# Side-chain swaps in a minibinder for RNA pyrophosphohydrolase

Target, an RNA pyrophosphohydrolase from the Terrabacteria group: MAEYIMELRKVVGSRPIIAAGSVVIICDEEGRVLLQRRSENGYWGLPGGAMELEESFEDTARREVFEETGLTAGKLTLLGLHSGENTFYEYPNGHQVYNATAVFVTSDFTGNIQADGSEGLELNFFDLCDLPKNISPPDMPILAQFIQDVEGNS

Starting binder: SRFPPDMTKEEKYEVIRILARLYEKFPQPEKLEEYIKKATPEEFMEEFDLTEEQYQLYQEFEAYFEAHQ

Co-folded model of the target and the binder:
């Protein structure tokens, strides 16, 4: 949970909130996408996270990519926004959230992959035709939209 | 590979799109699993707007994945 959201929860408790955030589809030269496996549940997901105060969506994207993957993202292209009832999630502690997420795509990155020891077990690039089955449910629609855009006009 | 080896690229992308429809309607994995256990094929196809061809493709994926875990 992000620092801002953790502080907000002290005031609002478990009631539903809207959390702004960013995720990034990082593509390599072979058209594979970078996913991170979470240590808590073994699910693979896109790098990203909740917006902090004073951040743009791009600031959030770059910070989370660096924190979670060690990569420095260059040019970010906005793919779309994901919001609405399908973004609902209830954490085990009862906290409820609806995510409003900006989705970026980039093939412009530098650095070497280094997993964040506090959140992720591993990072890998996956061919879109060889994705792991245990993908975080909020990220499946995002990946499907990306595949649509790669295959044709959208 | 998690996909049947004879599945075409286009078929694999279709499976990914089908999975996206499942998770869009049931974002909590436990609730999706409960629904799948109870649904008839006809209810499943109606719920996720699947053709019979899409449903058969999804079933091929699931059977292969279960057999090769």
């Amino acid at each position: 949970m992000a620092e801002y959201i953790m502080e907000l929860r002290k005031v609002v408790g478990s009631r539903p909130i809207i959390a702004a955030g960013s995720v990034v589809i990082i593509c390599d030269e072979e058209g594979r996408v970078l996913l991170q496996r979470r240590s808590e549940n073994g699910y693979w997901g896109l790098p990203g996270g909740a917006m902090e105060l004073e951040e743009s969506f791009e600031d959030t994207a770059r910070r989370e990519v660096f924190e979670e993957t060690g990569l420095t993202a260059g040019k970010l292209t906005l793919l779309g926004l994901h919001s609405g009832e399908n973004t609902f999630y209830e954490y085990p502690n009862g906290h409820q959230v609806y995510n409003a997420t900006a989705v970026f795509v980039t093939s412009d990155f530098t650095g070497n992959i280094q997993a964040d020891g506090s959140e992720g077990l591993e990072l890998n690039f996956f061919d879109l035709c060889d994705l792991p089955k245990n993908i975080s449910p909020p990220d499946m629609p995002i990946l499907a939209q990306f595949i649509q855009d790669v295959e044709g006009n959208s | 590979s998690r996909f049947p080896p004879d599945m075409t690229k286009e078929e694999k992308y279709e499976v990914i799109r089908i999975l996206a429809r499942l998770y869009e309607k049931f974002p909590q994995p436990e609730k999706l699993e409960e629904y799948i256990k109870k649904a008839t094929p006809e209810e499943f196809m109606e719920e996720f707007d699947l053709t019979e061809e899409q449903y058969q493709l999804y079933q091929e994926f699931e059977a292969y994945f279960e057999a090769h875990q």

The site combines a target loop, Leu128 to Ile135, with a largely hydrophobic helical surface from Pro137 to Glu151. The binder lays its first helix across both, while its N-terminal loop and fourth helix meet the target loop. The binder has 69 residues, so all higher residue numbers belong to the target.

Nothing here is measured: every structure and every effect on binding is a model's prediction. Each variant is made from and compared with the parent sequence, meaning the best design so far.

## Variant 1

Q: What happens on swapping tyrosine 13 to isoleucine and arginine 17 to glutamate in the binder's first helix?

A: Predicted affinity falls sharply. In the parent, Tyr13 rests against target Leu128, Cys129, Ile147 and Glu151, and Arg17 forms a salt bridge with Glu151. The variant has no reliable pose. Lost ring packing and charge repulsion are both plausible causes, but the pair cannot separate them.

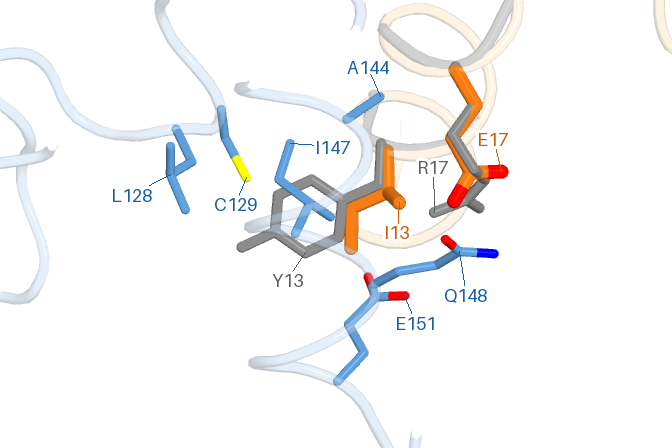
Tyrosine 13 to isoleucine and arginine 17 to glutamate, laid onto the parent's pose, with old side chains gray, new ones orange and target residues, including Ile147 and Glu151, blue. Throughout, dashed lines are the polar contacts of just the one model drawn; only those that persist from model to model count as bonds in the text.

## Variant 2

Q: How about lysine 12 to aspartate in the first helix, with proline 27 to methionine in the following loop?

A: Predicted affinity is lower. The parent's Lys12 lies against target Cys129, while Pro27 grazes Asn86, Phe88 and Pro137. The variant cannot be placed confidently; either the reversed charge or a more flexible loop might be responsible.

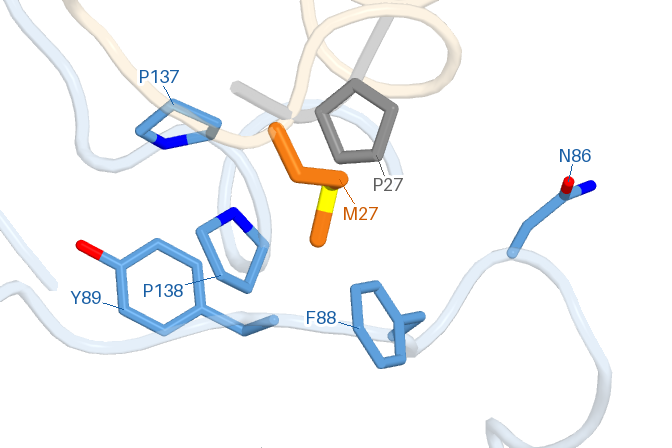
Proline 27 to methionine, near target Asn86, Phe88 and Pro137.

## Variant 3

Q: What does tyrosine 13 to aspartate do alone?

A: It is predicted to impair binding severely. No dependable pose emerges, but a short, charged side chain probably suits target Leu128, Cys129 and Ile147 much less than a broad ring does.

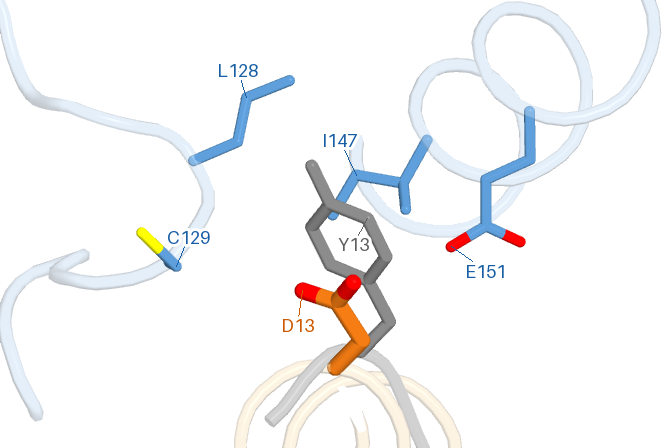
Tyrosine 13 to aspartate, beside target Leu128, Cys129, Ile147 and Glu151.

## Variant 4

Q: What follows from isoleucine 16 to leucine, in the first helix?

A: Predicted affinity falls. Ile16 sits against target Leu131 and Ile147, whereas the leucine variant's placement is uncertain. The two side chains share size and hydrophobicity but branch differently, which suggests that shape matters here.

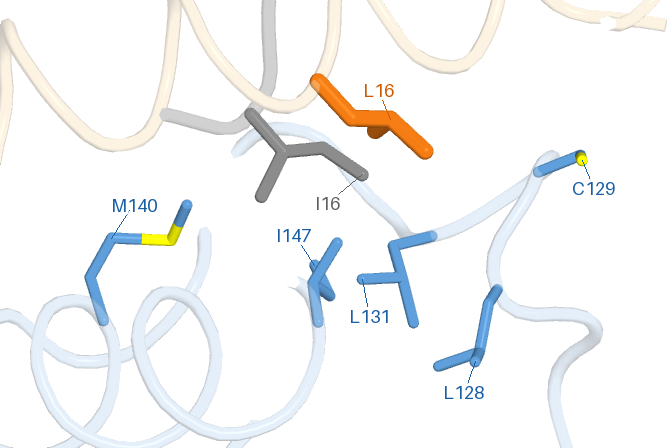
Isoleucine 16 to leucine, near target Leu131 and Ile147.

## Variant 5

Q: How does arginine 2 to isoleucine, in the N-terminal loop, fare?

A: Predicted affinity is much higher, and this becomes the parent sequence. Arg2 makes a backbone hydrogen bond with target Asp130 and touches Pro132 and Lys133. Ile2 instead bonds backbone to backbone with Leu131 and nestles against Leu131 and Lys133, while binder Ile16 gains contact with Leu128. A compact hydrophobic side chain may help the two loops settle together.

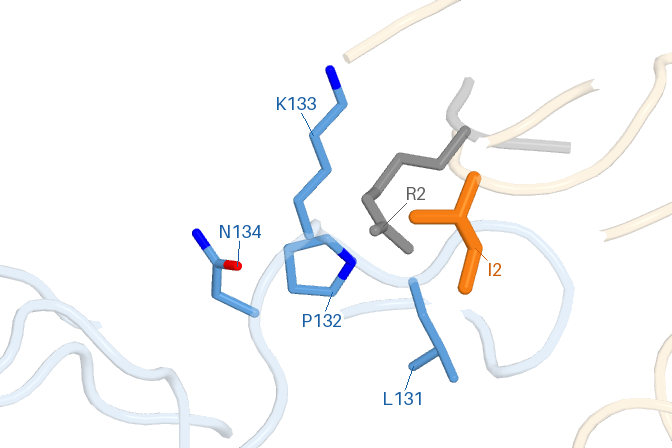
Arginine 2 to isoleucine, beside target Leu131, Pro132 and Lys133.

## Variant 6

Q: What comes of pairing phenylalanine 3 to leucine, in the same loop, with isoleucine 16 to leucine?

A: The modelled interface deteriorates greatly. Position 3 still touches target Cys129, but where Ile16 reaches Leu128, Leu131, Ala144 and Ile147, Leu16 keeps only Ile147. Binder Ala20 and Glu24 also lose Pro141. This fits the earlier cost of Leu16 alone, though Leu3 may contribute.

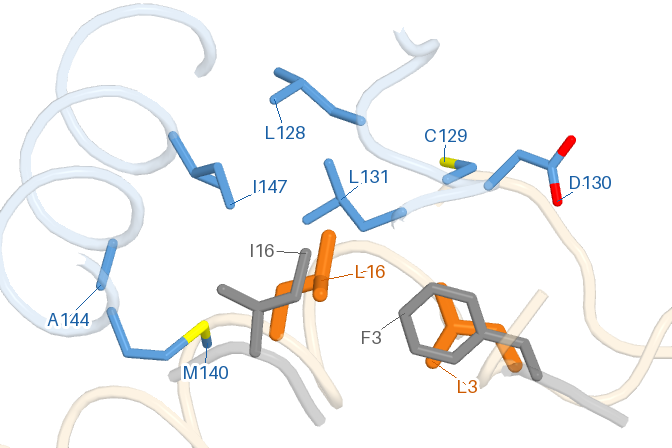
Isoleucine 16 to leucine and phenylalanine 3 to leucine, near target Cys129, Leu131 and Ile147.

## Variant 7

Q: What is the effect of tyrosine 13 to leucine?

A: Predicted affinity is far lower. Leu13 retains target Cys129 and Ile147 but misses Glu151. Hydrophobicity alone seems insufficient, and the ring's size and flat shape may be what counts.

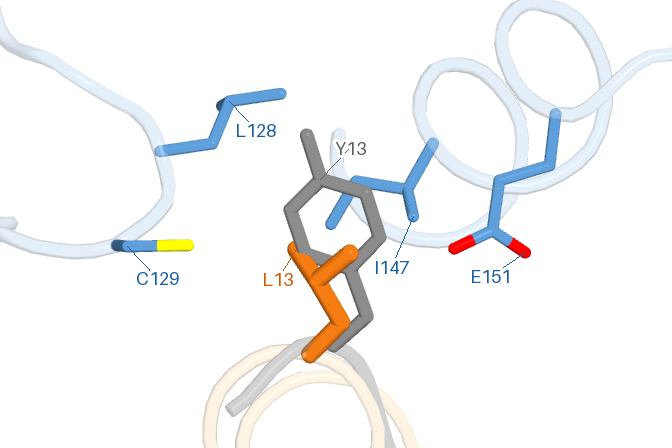
Tyrosine 13 to leucine, beside target Cys129, Ile147 and Glu151.

## Variant 8

Q: What if serine 1 to glutamine, at the N-terminus, accompanies isoleucine 16 to leucine?

A: Predicted affinity falls steeply. The parent's Ser1 hydrogen-bonds to target Asp130, and Ile16 occupies the hydrophobic patch around Leu131. The variant gives no trustworthy pose. Leu16 is already suspect, and the glutamine's share is unknown.

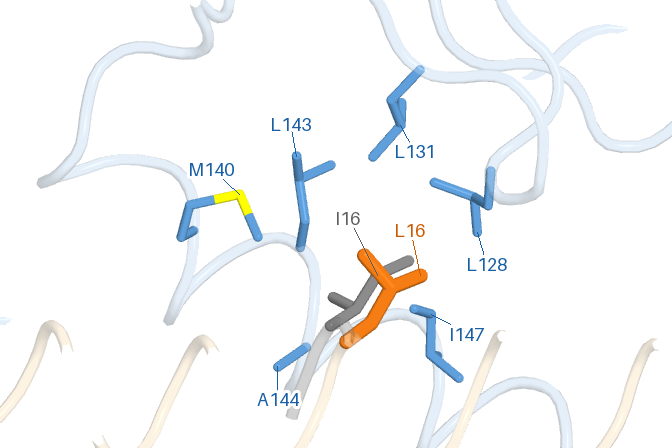
Isoleucine 16 to leucine, among target Leu128, Leu131, Ala144 and Ile147.

## Variant 9

Q: How does tyrosine 13 to valine compare with the parent?

A: It is predicted to impair binding greatly. The complex is uncertain, but valine is probably too small to cover target Cys129 and Ile147 as the ring does.

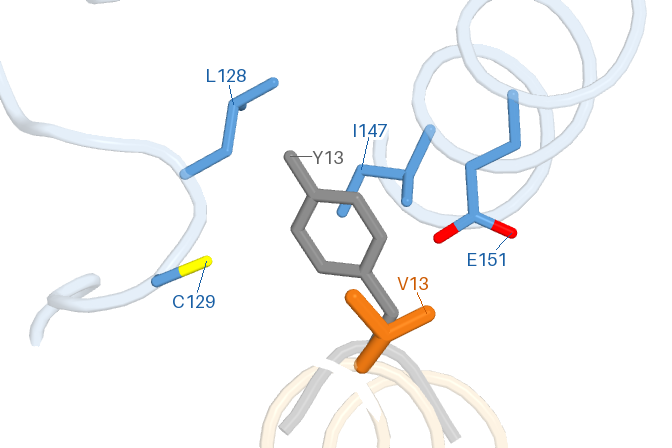
Tyrosine 13 to valine, near target Cys129, Ile147 and Glu151.

## Variant 10

Q: What does alanine 20 to glycine do in the first helix?

A: Predicted affinity rises, and the swap joins Ile2 in the parent sequence. Ala20 presses on target Met140 and Pro141, which Gly20 only brushes. Binder Tyr23 gains Pro141, although His68 loses a backbone hydrogen bond with Lys133. Glycine usually costs helix stability, but removing the methyl group may let this helix seat better.

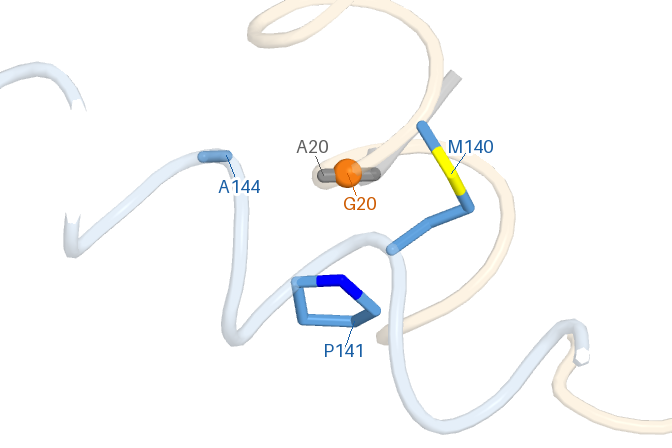
Alanine 20 to glycine, opposite target Met140, Pro141 and Ala144.

## Variant 11

Q: What about lysine 25 to tyrosine, late in the first helix, with glutamine 69 to histidine at the C-terminus?

A: Predicted affinity is lower. Either residue at position 25 only skims target Asn86, and His69 meets Lys133 more fully than Gln69 does. These contacts do not explain the decline.

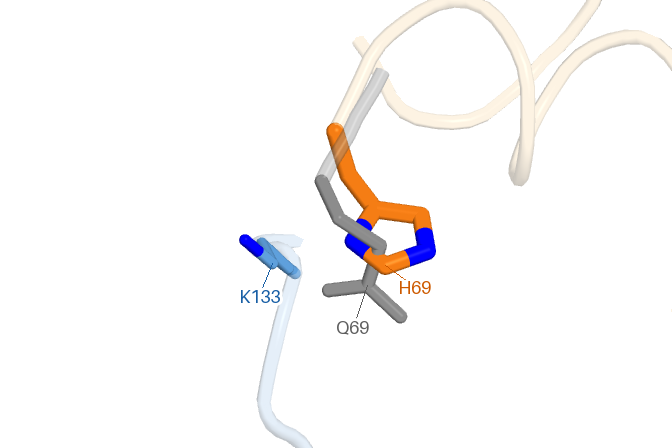
Glutamine 69 to histidine, beside target Lys133.

## Variant 12

Q: How does glutamate 24 to tyrosine, in the first helix, turn out?

A: Predicted affinity is essentially unchanged, so the parent stays. Both residues touch target Pro141 and make a backbone hydrogen bond with Asn86, suggesting that neither contact needs the charge. Binder Ser1 loses its packing against Asp130.

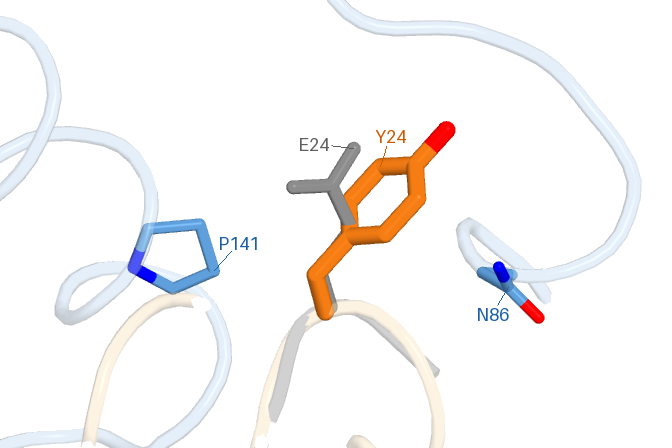
Glutamate 24 to tyrosine, near target Asn86 and Pro141.

## Variant 13

Q: And the neighbouring swap, tyrosine 23 to serine?

A: The modelled interface deteriorates. Tyr23 spans target Pro137, Met140 and Pro141, while Ser23 keeps only the prolines. Binder Ile16 also trades Leu143 for Met140. A small polar side chain probably covers this nonpolar surface less well.

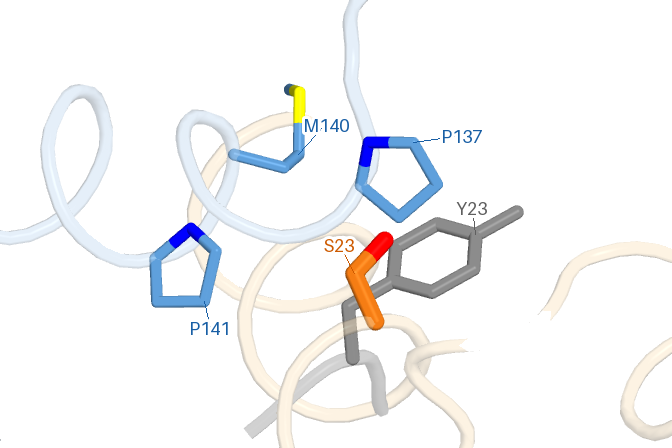
Tyrosine 23 to serine, beside target Pro137, Met140 and Pro141.

## Variant 14

Q: What results from serine 1 to glutamine with tyrosine 13 to asparagine?

A: Predicted affinity is much lower. Gln1 touches target Asp130 without the serine's hydrogen bond, and Asn13 keeps Ile147 but loses Cys129 and Glu151. Binder Ile16 also parts from Leu143, and Pro27 from Asn86. Earlier single swaps make the missing ring a likely cause, without clearing Gln1.

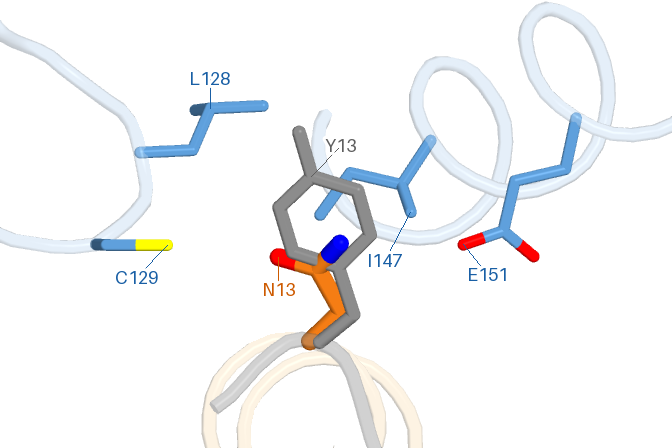
Tyrosine 13 to asparagine, near target Cys129, Ile147 and Glu151.

## Variant 15

Q: What does glutamate 47 to lysine do in the third helix?

A: Predicted affinity holds about level, and the swap is not kept. Neither residue steadily contacts the target, which may be why the charge reversal is tolerated. Binder Gln69 gains a hydrogen bond to Lys133 without evident benefit.

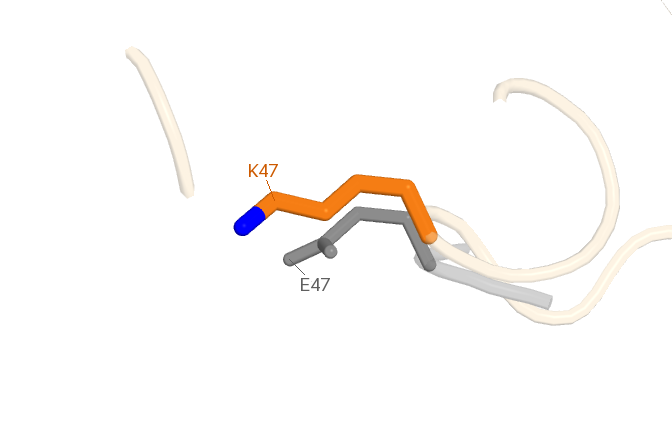
Glutamate 47 to lysine, with no target residue close enough to draw.

## Variant 16

Q: How does phenylalanine 65 to tyrosine, in the fourth helix, fare?

A: Predicted affinity hardly moves, and the parent stands. Both rings lean on target Lys133, and the hydroxyl appears to add nothing.

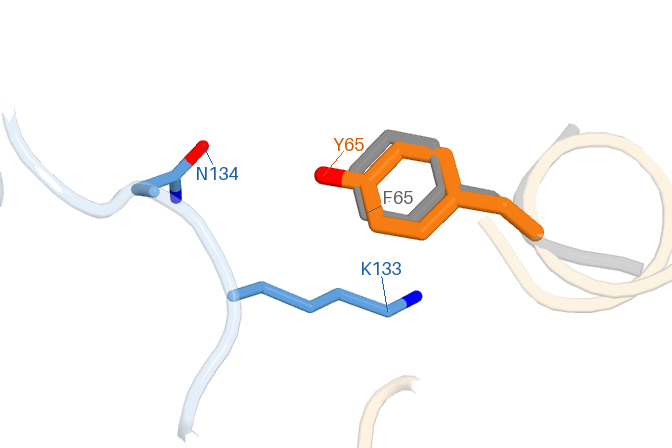
Phenylalanine 65 to tyrosine, beside target Lys133 and Asn134.

## Variant 17

Q: What happens with serine 1 to threonine and isoleucine 16 to histidine?

A: Together they are predicted to impair binding severely. In the parent, Ser1 bonds to target Asp130, and Ile16 lies among Leu128, Leu131, Leu143, Ala144 and Ile147. A polar ring plausibly fits that patch poorly, but the pose is unreliable and neither swap is isolated.

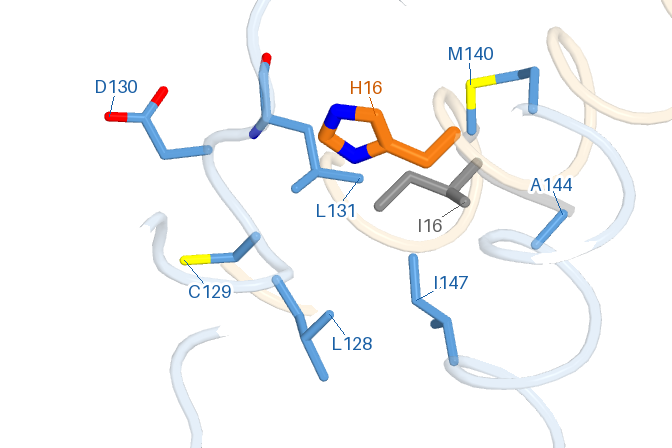
Isoleucine 16 to histidine, among target Leu128, Leu131, Ala144 and Ile147.

## Variant 18

Q: What follows from isoleucine 2 to methionine, with histidine 68 to asparagine in the fourth helix?

A: The modelled interface improves, and both swaps are kept. Met2 preserves the backbone bond with target Leu131 and the packing against Leu131 and Lys133. Asn68 makes a backbone hydrogen bond with Lys133, which His68 only grazes. Binder Lys12 gains a hydrogen bond to the Cys129 backbone, while Tyr13 loses Glu151. The added bonds may secure the target loop, though neither swap can be credited alone.

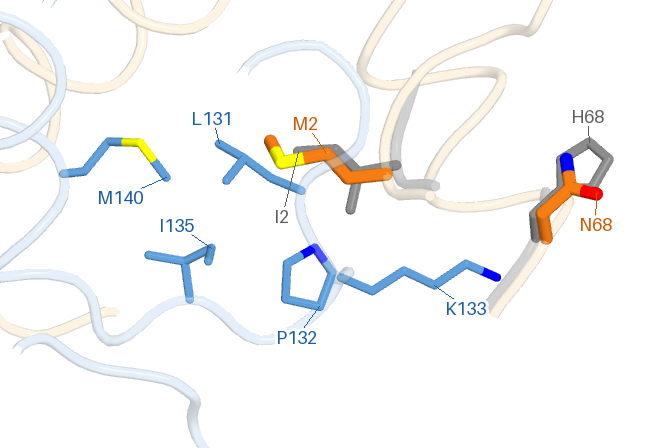
Isoleucine 2 to methionine and histidine 68 to asparagine, near target Leu131, Pro132 and Lys133.

## What this target wants from a binder

The best design overall carries Met2, Gly20 and Asn68, and its predicted affinity is far higher than that of the start.

Final binder: SMFPPDMTKEEKYEVIRILGRLYEKFPQPEKLEEYIKKATPEEFMEEFDLTEEQYQLYQEFEAYFEANQ

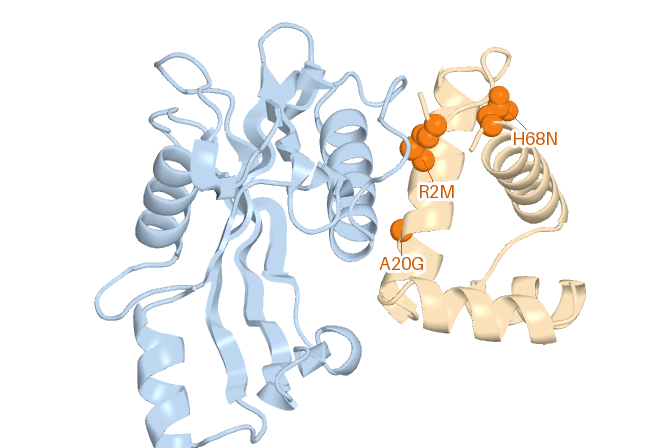
The final complex, with the target pale blue, the binder pale orange and the side chains that differ from the start as orange spheres.

The predictions favor a first helix closely shaped to the target's hydrophobic surface. That means Tyr13 against Cys129 and Ile147, the beta-branched Ile16 in the patch around Leu131, Tyr23 over Pro137, Met140 and Pro141, and glycine rather than alanine at position 20. The salt bridge from binder Arg17 to target Glu151 remains, though it is never tested alone.

Along the target loop, they favor a hydrophobic residue at binder position 2, isoleucine or methionine, with its backbone bonded to Leu131. Hydrogen bonds from binder Ser1, Lys12 and Asn68 accompany it, but their separate worth is unknown. Positions 24, 47 and 65 tolerate the swaps tried.

The predictions argue against smaller aliphatic or polar residues at position 13, serine at position 23, and even a swap as mild as leucine at position 16.